# Fitting a minibinder to a Comamonadaceae transcriptional regulator

The starting design is a 69-residue minibinder that rests its first and third helices against a largely helical patch of a transcriptional regulator from Comamonadaceae.

Target sequence: MANTPNPSFIKAISVFGSQAAMARAIGKPAQLINQIKQGERPMPDSWAPLIEEKTAALGSTVFCEALAPAVNWGYLRRAGQALLQRNPAPELAQPTPVGEEVRHG

Starting binder: SGLTLEVVISPGYVIAKKLVARLSRKAAKEIFREYEREVKEARKIKDSEEGARFLLRAMAPIARKAEAN

Modelled complex:
Amino acid sequence: MANTPNPSFIKAISVFGSQAAMARAIGKPAQLINQIKQGERPMPDSWAPLIEEKTAALGSTVFCEALAPAVNWGYLRRAGQALLQRNPAPELAQPTPVGEEVRHG
Amino acid sequence: SGLTLEVVISPGYVIAKKLVARLSRKAAKEIFREYEREVKEARKIKDSEEGARFLLRAMAPIARKAEAN
């Protein structure tokens, strides 16, 4: 069953440098990454946050919205922002910006 | 639509990691253990979207506990 692979998934492989490097970074089997790259199966939506976090750490972020556009990422980002605003992390790390989304309107 | 427990687990872990950034290793381990406990409870919920929302709600007391340390 061949599908057009998601271009953002392909970009993520490039950011990691190889399928093997990506497999190690996100804790998933390299064979499965290859099947998704080849269009043999869809990327599971639950992989998107792992890919975003690890690509962000590498300096070239691939976002959940591009990887899994059907998921309500806006809700998740608003919920996370609200939690972090009550107990803000040190300035060493920054969550993905969601400047126009405010939970306390 | 589009919100399932499986897509929330990893962002919840990222949030927990940020919450514990200033804490001792011992306190951080306790926060992660509590997060894992809430994931297990969320998995018992039949409706995956309801499980997702349960886990997100459970993060509030975890954040308060992290703040108290």
């Amino acid at each position: 069953m061949a599908n057009t692979p998601n271009p953002s998934f392909i970009k993520a492989i490039s950011v990691f440098g190889s399928q093997a490097a990506m497999a190690r970074a996100i804790g998933k089997p390299a064979q499965l990454i290859n099947q998704i790259k080849q269009g043999e199966r869809p990327m599971p939506d639950s992989w998107a946050p792992l890919i975003e976090e690890k690509t962000a750490a590498l300096g070239s972020t691939v976002f959940c919205e591009a990887l899994a556009p059907a998921v309500n990422w806006g809700y998740l980002r608003r919920a996370g922002q609200a939690l972090l605003q009550r107990n803000p992390a040190p300035e060493l790390a920054q969550p993905t910006p969601v400047g126009e989304e405010v939970r306390h309107g | 639509s589009g919100l399932t427990l499986e897509v929330v687990i990893s962002p919840g872990y990222v949030i927990a990691k940020k919450l514990v950034a200033r804490l001792s290793r011992k306190a951080a381990k306790e926060i992660f253990r509590e997060y894992e406990r809430e994931v297990k409870e969320a998995r018992k919920i039949k409706d995956s979207e309801e499980g997702a929302r349960f886990l997100l709600r459970a993060m509030a007391p975890i954040a308060r506990k992290a703040e108290a340390n």

Binder helix 1 supplies most of the contact, from Val7 against target Asp45 and Val71 to Leu19 against target Leu84. Helix 3 leans on target Tyr75, Leu76 and Leu83, and the binder's N-terminal loop also reaches the first two of these.

All structures and outcomes here are computed predictions, and none comes from an assay. Each variant mutates the template, meaning the best binder so far, which changes only when a variant ranks higher.

## Both helices and the patch around target Leu83

Problem: Binder Leu19, in helix 1, lies against target Leu84. What does L19Y do?

Solution: It ranks far lower. The variant cannot be placed on the target with confidence, so contacts offer no explanation, though the ring may be too bulky here.

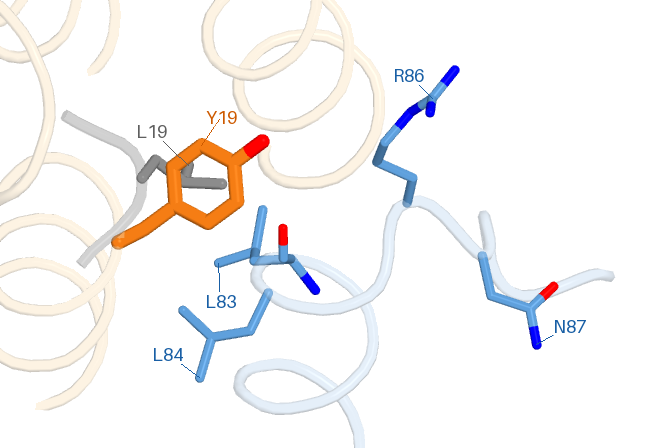
L19Y near target Leu83, Leu84, Arg86 and Asn87, with the old side chain gray, the new one orange and target residues blue. Only one of the repeated predictions is pictured each time, with dashes for its possible hydrogen bonds; the text counts only contacts that most of the models share.

Problem: Binder Ala60, in helix 3, only grazes target Leu83. How does A60W fare?

Solution: It is predicted to be neutral. The pose shifts and tryptophan meets target Ala82, Leu83, Asn87, Pro88, Ala89 and Leu92, so broader contact alone need not improve a design.

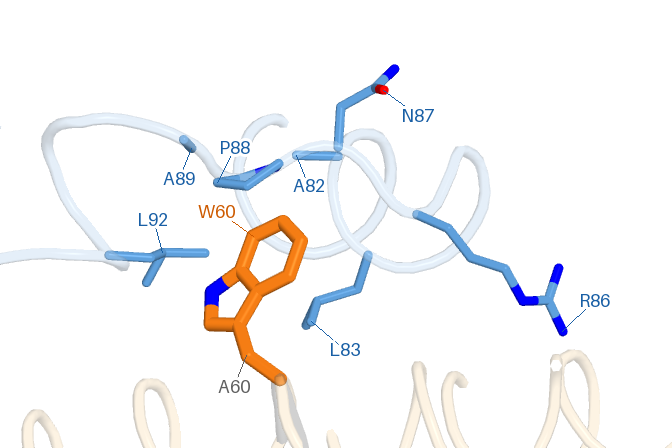
A60W near target Leu83, Pro88 and Leu92, with the old binder overlaid on the new pose.

Problem: Binder Val7 sits against target Asp45 and Val71. What follows from V7S?

Solution: The variant scores far below the template and has no reliable pose. Small, polar serine probably cannot replace valine's nonpolar packing.

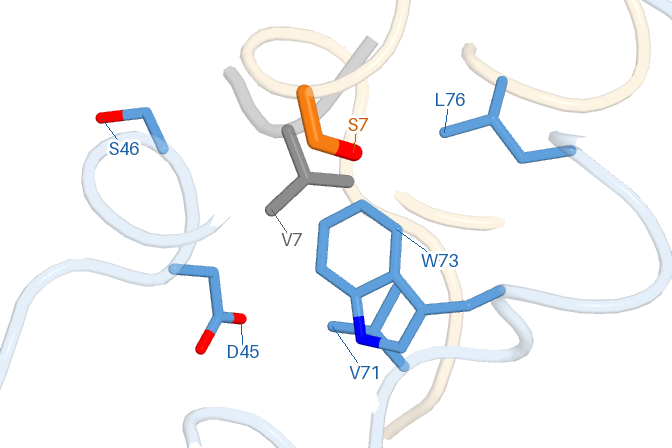
V7S among target Asp45, Ser46, Val71 and Trp73.

Problem: Binder Glu67, late in helix 3, hardly reaches target Arg86. Where does E67H rank?

Solution: It ranks higher and becomes the template. In a shifted pose, histidine lies along target Leu84, Gln85 and Arg86 and hydrogen-bonds to the backbone of Leu83 and Gln85, while its own backbone bonds to Arg86. A ring that can both pack and donate hydrogen bonds plausibly suits the exposed backbone where the target helix ends.

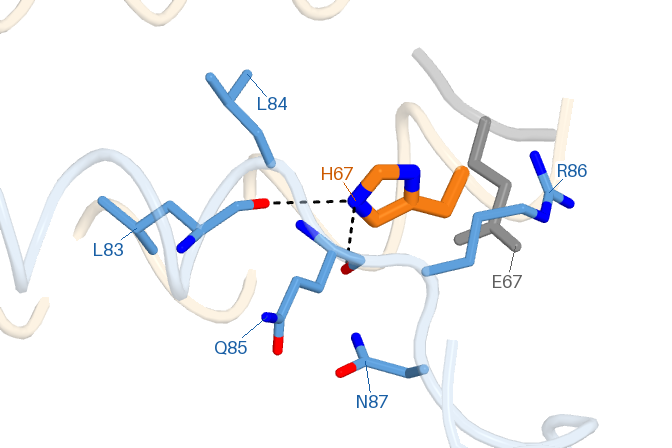
E67H beside target Leu83 through Asn87.

Problem: Binder Gly12 has no lasting target contact, and binder Arg53 just brushes target Tyr75. What comes of G12L/R53F?

Solution: The pair comes out far ahead in the prediction, and both mutations are carried forward. Leu12 lightly touches target Leu76 and Leu83, Phe53 rests on Tyr75, and the binder's N-terminal loop gains contacts with target Asn72 and Tyr75. Added nonpolar surface may help, but this variant cannot apportion the credit.

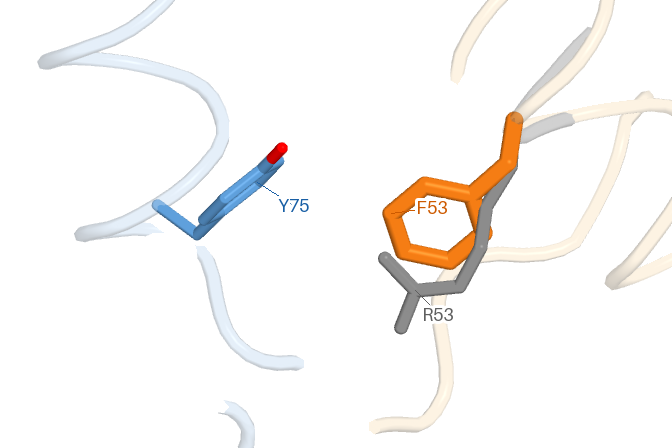
R53F beside target Tyr75, with the old binder overlaid on the new pose.

Problem: Binder Leu19 still contacts target Leu84. What about L19Q?

Solution: It is expected to reduce affinity. Glutamine trades that packing for a hydrogen bond to the backbone of target Leu83, apparently a poor exchange beside a nonpolar side chain.

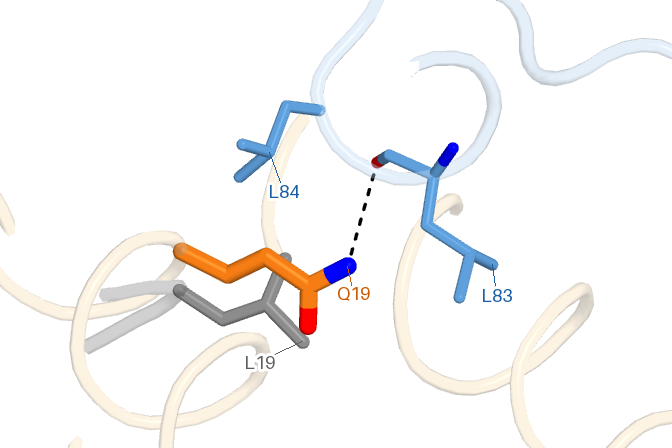
L19Q beside target Leu83 and Leu84.

Problem: Binder Ala63, in helix 3, nestles against target Leu83. How does A63N compare?

Solution: It scores below the template. Asparagine contacts target Pro88 instead, and binder His67 loses its bond to Leu83 and its packing with Leu84. The larger, polar residue seems to unsettle its neighbor one turn along the helix.

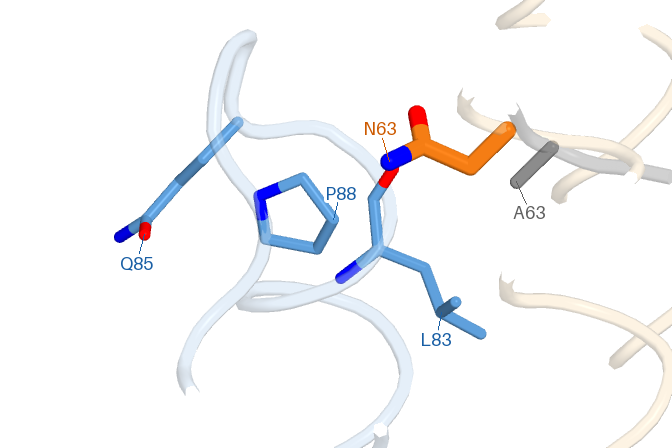
A63N with target Leu83, Gln85 and Pro88.

## The N-terminal loop and its partner helices

Problem: Binder Ser1 shares a backbone-to-backbone hydrogen bond with target Asn72. What is the effect of S1Y?

Solution: It is predicted to be strongly deleterious. Tyrosine keeps the bond and adds packing with target Asn72 and Tyr75, but binder Leu3 leaves Asn72 and binder His67 loses its backbone bond to target Arg86. These losses may contribute, though they hardly explain so large a drop.

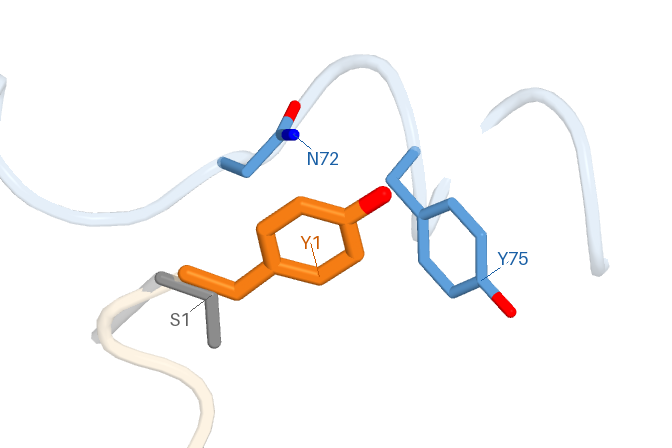
S1Y near target Asn72 and Tyr75, with the old binder overlaid on the new pose.

Problem: Binder Val8 presses on target Leu76, while binder Lys17 now only skims target Glu53. Where does V8L/K17R land?

Solution: It ranks lower. Leu8, although larger, scarcely meets Leu76, Arg17 remains marginal to Glu53, and binder Leu3 loses Leu76. Poorer packing around that target leucine is a possible cause, but neither mutation is tested alone.

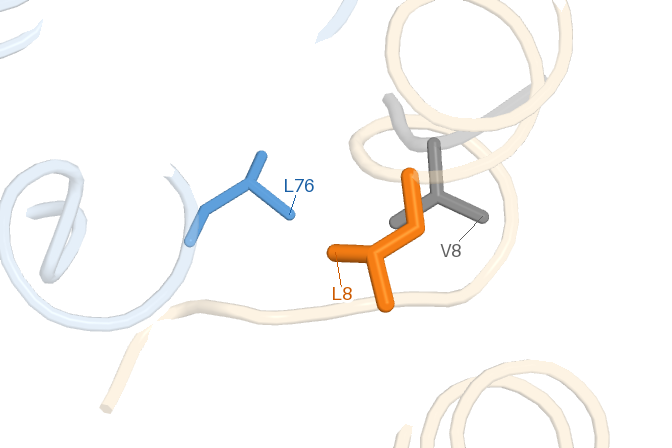
V8L beside target Leu76.

Problem: Binder Val7 now fits against target Asp45, Ser46 and Trp73. What happens with V7Q?

Solution: The variant falls far behind in the prediction. Glutamine hydrogen-bonds to target Asp45 and touches Val71, but the binder's N-terminal loop lets go of target Asn72. Together with V7S, this suggests a need for a compact nonpolar residue that a hydrogen bond does not satisfy.

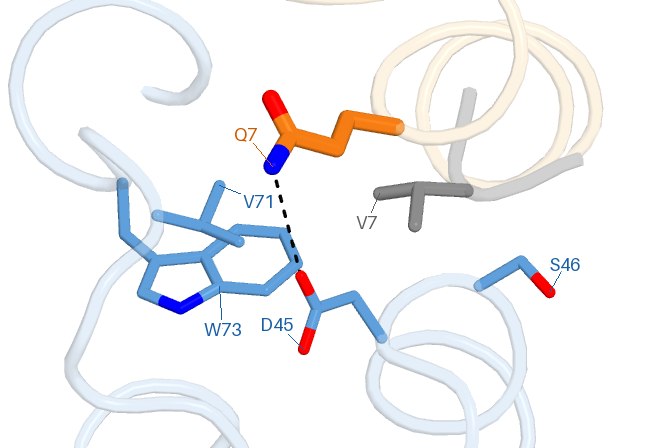
V7Q among target Asp45, Ser46, Val71 and Trp73.

Problem: Binder Ser1 bonds to the backbone of target Asn72, and binder Ile15 covers target Gly80, Leu83 and Leu84. How does S1T/I15Y do?

Solution: It scores below the template. Thr1 preserves the backbone bond, while Tyr15 gains a hydrogen bond to target Gln81 and gives up Leu83. The lost nonpolar contact may matter, although either mutation could be responsible.

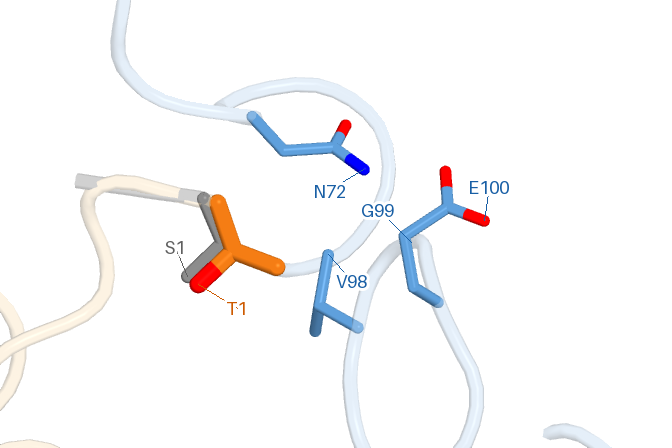
S1T with target Asn72, Val98, Gly99 and Glu100.

Problem: Binder Gly2 faintly contacts target Ala70 and Val71, and binder His67 engages target Leu83 through Arg86. What does G2R/H67Y bring?

Solution: The pair is expected to reduce affinity. Arg2 forms a backbone bond with target Ala70, and Tyr67 keeps histidine's contacts while adding a bond to the Leu84 backbone. However, binder Ser1 loses its bond to target Asn72, and binder Ala63 leaves Leu83. Those losses may outweigh the gains, with neither mutation singled out.

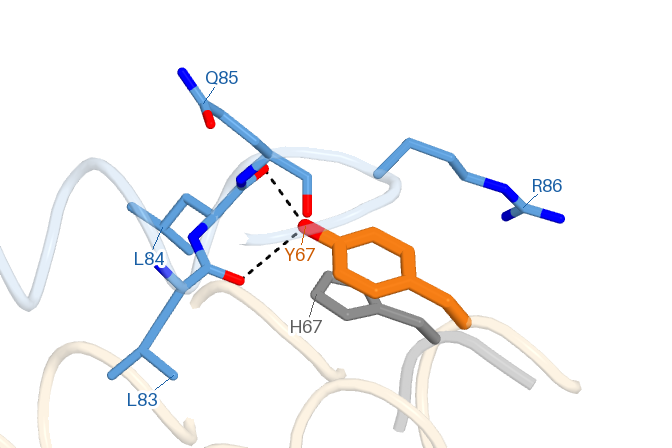
H67Y beside target Leu83 through Arg86.

## The surface around target Tyr75 and Leu76

Problem: Binder Leu12 makes only glancing contact with target Leu76 and Leu83. What does L12A change?

Solution: The variant ranks lower. Alanine has no persistent target contact, although binder Leu56 regains target Leu76. Leucine evidently contributes more than its light contacts suggest, perhaps by filling space between the binder's helices and the target.

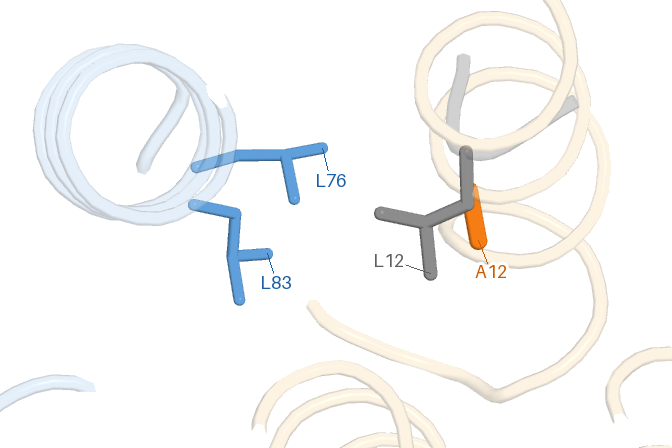
L12A near target Leu76 and Leu83.

Problem: Binder Pro11, in helix 1, touches target Pro49 and Leu76. How does P11Y fare?

Solution: It is predicted to be beneficial and joins the template. Tyrosine retains both contacts, reaches target Gly80 and hydrogen-bonds to the Leu76 backbone. Binder Ser10 gains a bond to the backbone of target Ser46, while the N-terminal loop releases target Asn72. The ring probably fills this surface better, and removing proline may also steady the helix.

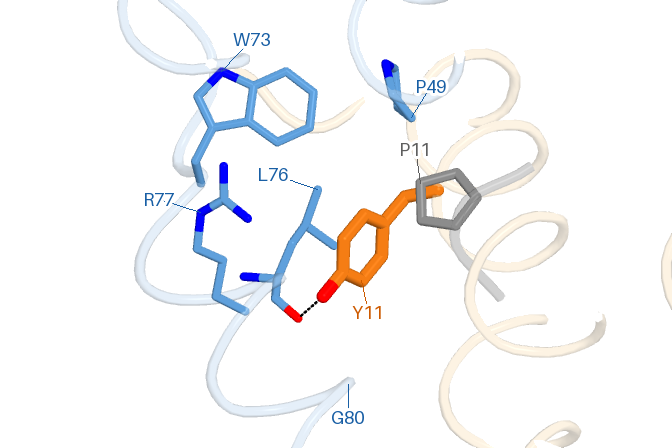
P11Y among target Pro49, Trp73, Leu76, Arg77 and Gly80.

Problem: Binder Phe53 rests on target Tyr75. What does the reversal F53R do?

Solution: It ranks about level, so Phe53 stays. Arginine hydrogen-bonds to Tyr75, whose ring and hydroxyl can serve either kind of partner. Taken with L12A, this points to Leu12 as the likelier source of the G12L/R53F gain.

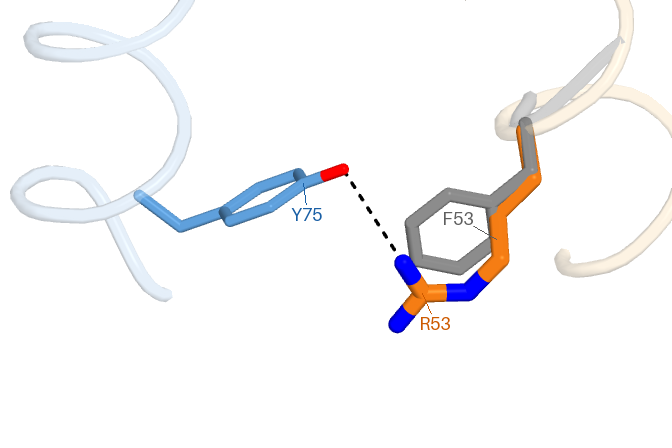
F53R beside target Tyr75.

## Along the face of helix 1

Problem: Binder Tyr11 contacts target Pro49, Leu76 and Gly80 and bonds to the Leu76 backbone, while binder Lys17 forms a salt bridge with target Glu53. What results from Y11F/K17Q?

Solution: The prediction is essentially unchanged. Phe11 still lies on Leu76 and Gly80, and Gln17 has no regular partner. Unless the mutations offset each other, neither the hydroxyl nor the salt bridge appears essential.

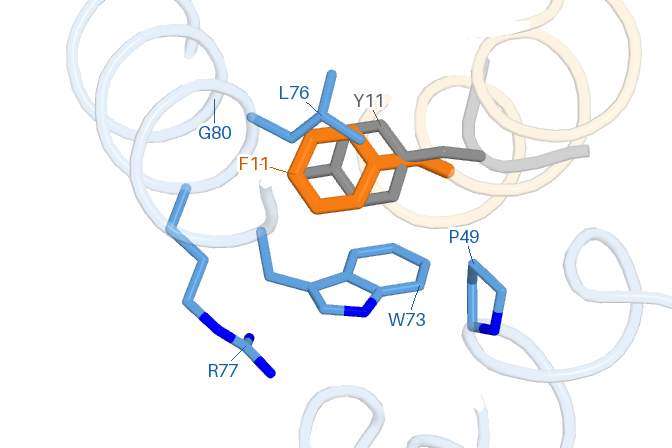
Y11F near target Pro49, Leu76 and Gly80.

Problem: Binder Ile15 spans target Gly80, Leu83 and Leu84. Where does I15L rank?

Solution: It scores alongside the template. Leucine meets the same residues, suggesting that size and nonpolar character matter more here than where the side chain branches.

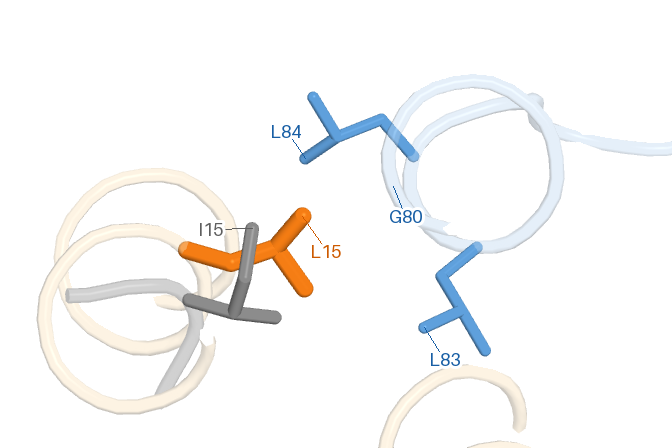
I15L against target Gly80, Leu83 and Leu84.

Problem: Binder Ser10 touches target Ser46 and Pro49 and bonds to the Ser46 backbone, while binder Leu19 meets target Leu84. What about S10W/L19M?

Solution: The pair is predicted to be neutral. Trp10 leans on Ser46 without the hydrogen bond, and Met19 moves to target Leu83. Flexible, nonpolar methionine may substitute for leucine where tyrosine and glutamine do not, though compensation between the mutations remains possible.

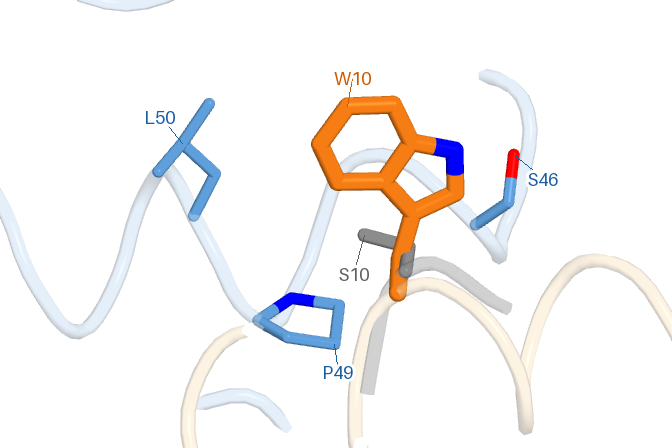
S10W near target Ser46, Pro49 and Leu50.

Problem: Binder Lys18 lies against target Leu84. How does K18F compare?

Solution: It comes out about even in the prediction. Phenylalanine only grazes Leu84, so the ring seems to offer nothing beyond lysine's hydrocarbon stem.

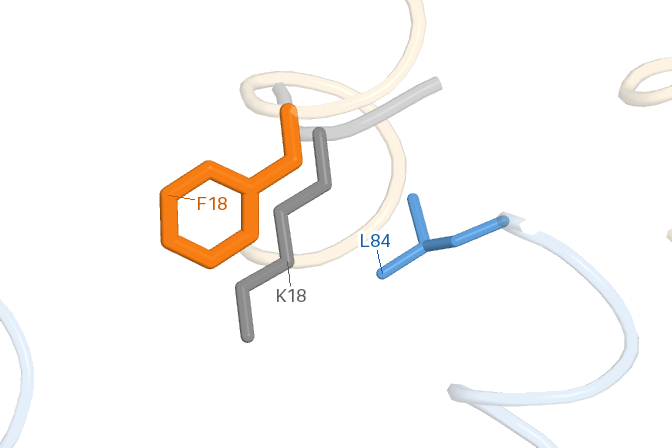
K18F beside target Leu84.

## The interface as a whole

The best design in the series carries P11Y/G12L/R53F/E67H. It ranks far higher than the start, and its interface is predicted with confidence.

Final binder: SGLTLEVVISYLYVIAKKLVARLSRKAAKEIFREYEREVKEARKIKDSEEGAFFLLRAMAPIARKAHAN

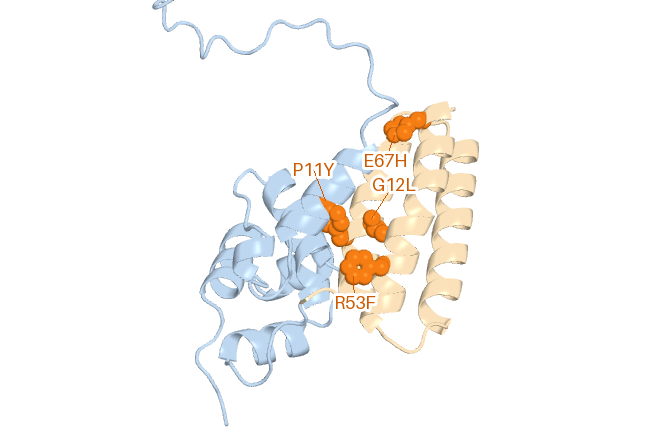
The final complex, with the target pale blue, the binder pale orange and side chains that differ from the start as orange spheres.

The predictions favor a mostly nonpolar face on binder helix 1, laid across target Pro49, Trp73, Leu76, Gly80, Leu83 and Leu84. That means compact valine at position 7, an aromatic ring at 11, leucine at 12, isoleucine or leucine at 15, and leucine or perhaps methionine at 19. On helix 3 they favor small Ala63 against target Leu83 and His67 bonding to the target backbone nearby. Binder Leu3, Val14, Leu56 and Met59 also pack at the interface, but their alternatives are untested.

Binder positions 18, 53 and 60 tolerate the substitutions tried, as do 10 and 17 within the neutral pairs. The predictions disfavor polar residues at 7, tyrosine or glutamine at 19, alanine at 12, asparagine at 63 and tyrosine at 1. Against this target, they generally do not reward a new hydrogen bond gained at the expense of close nonpolar packing in the heart of the interface.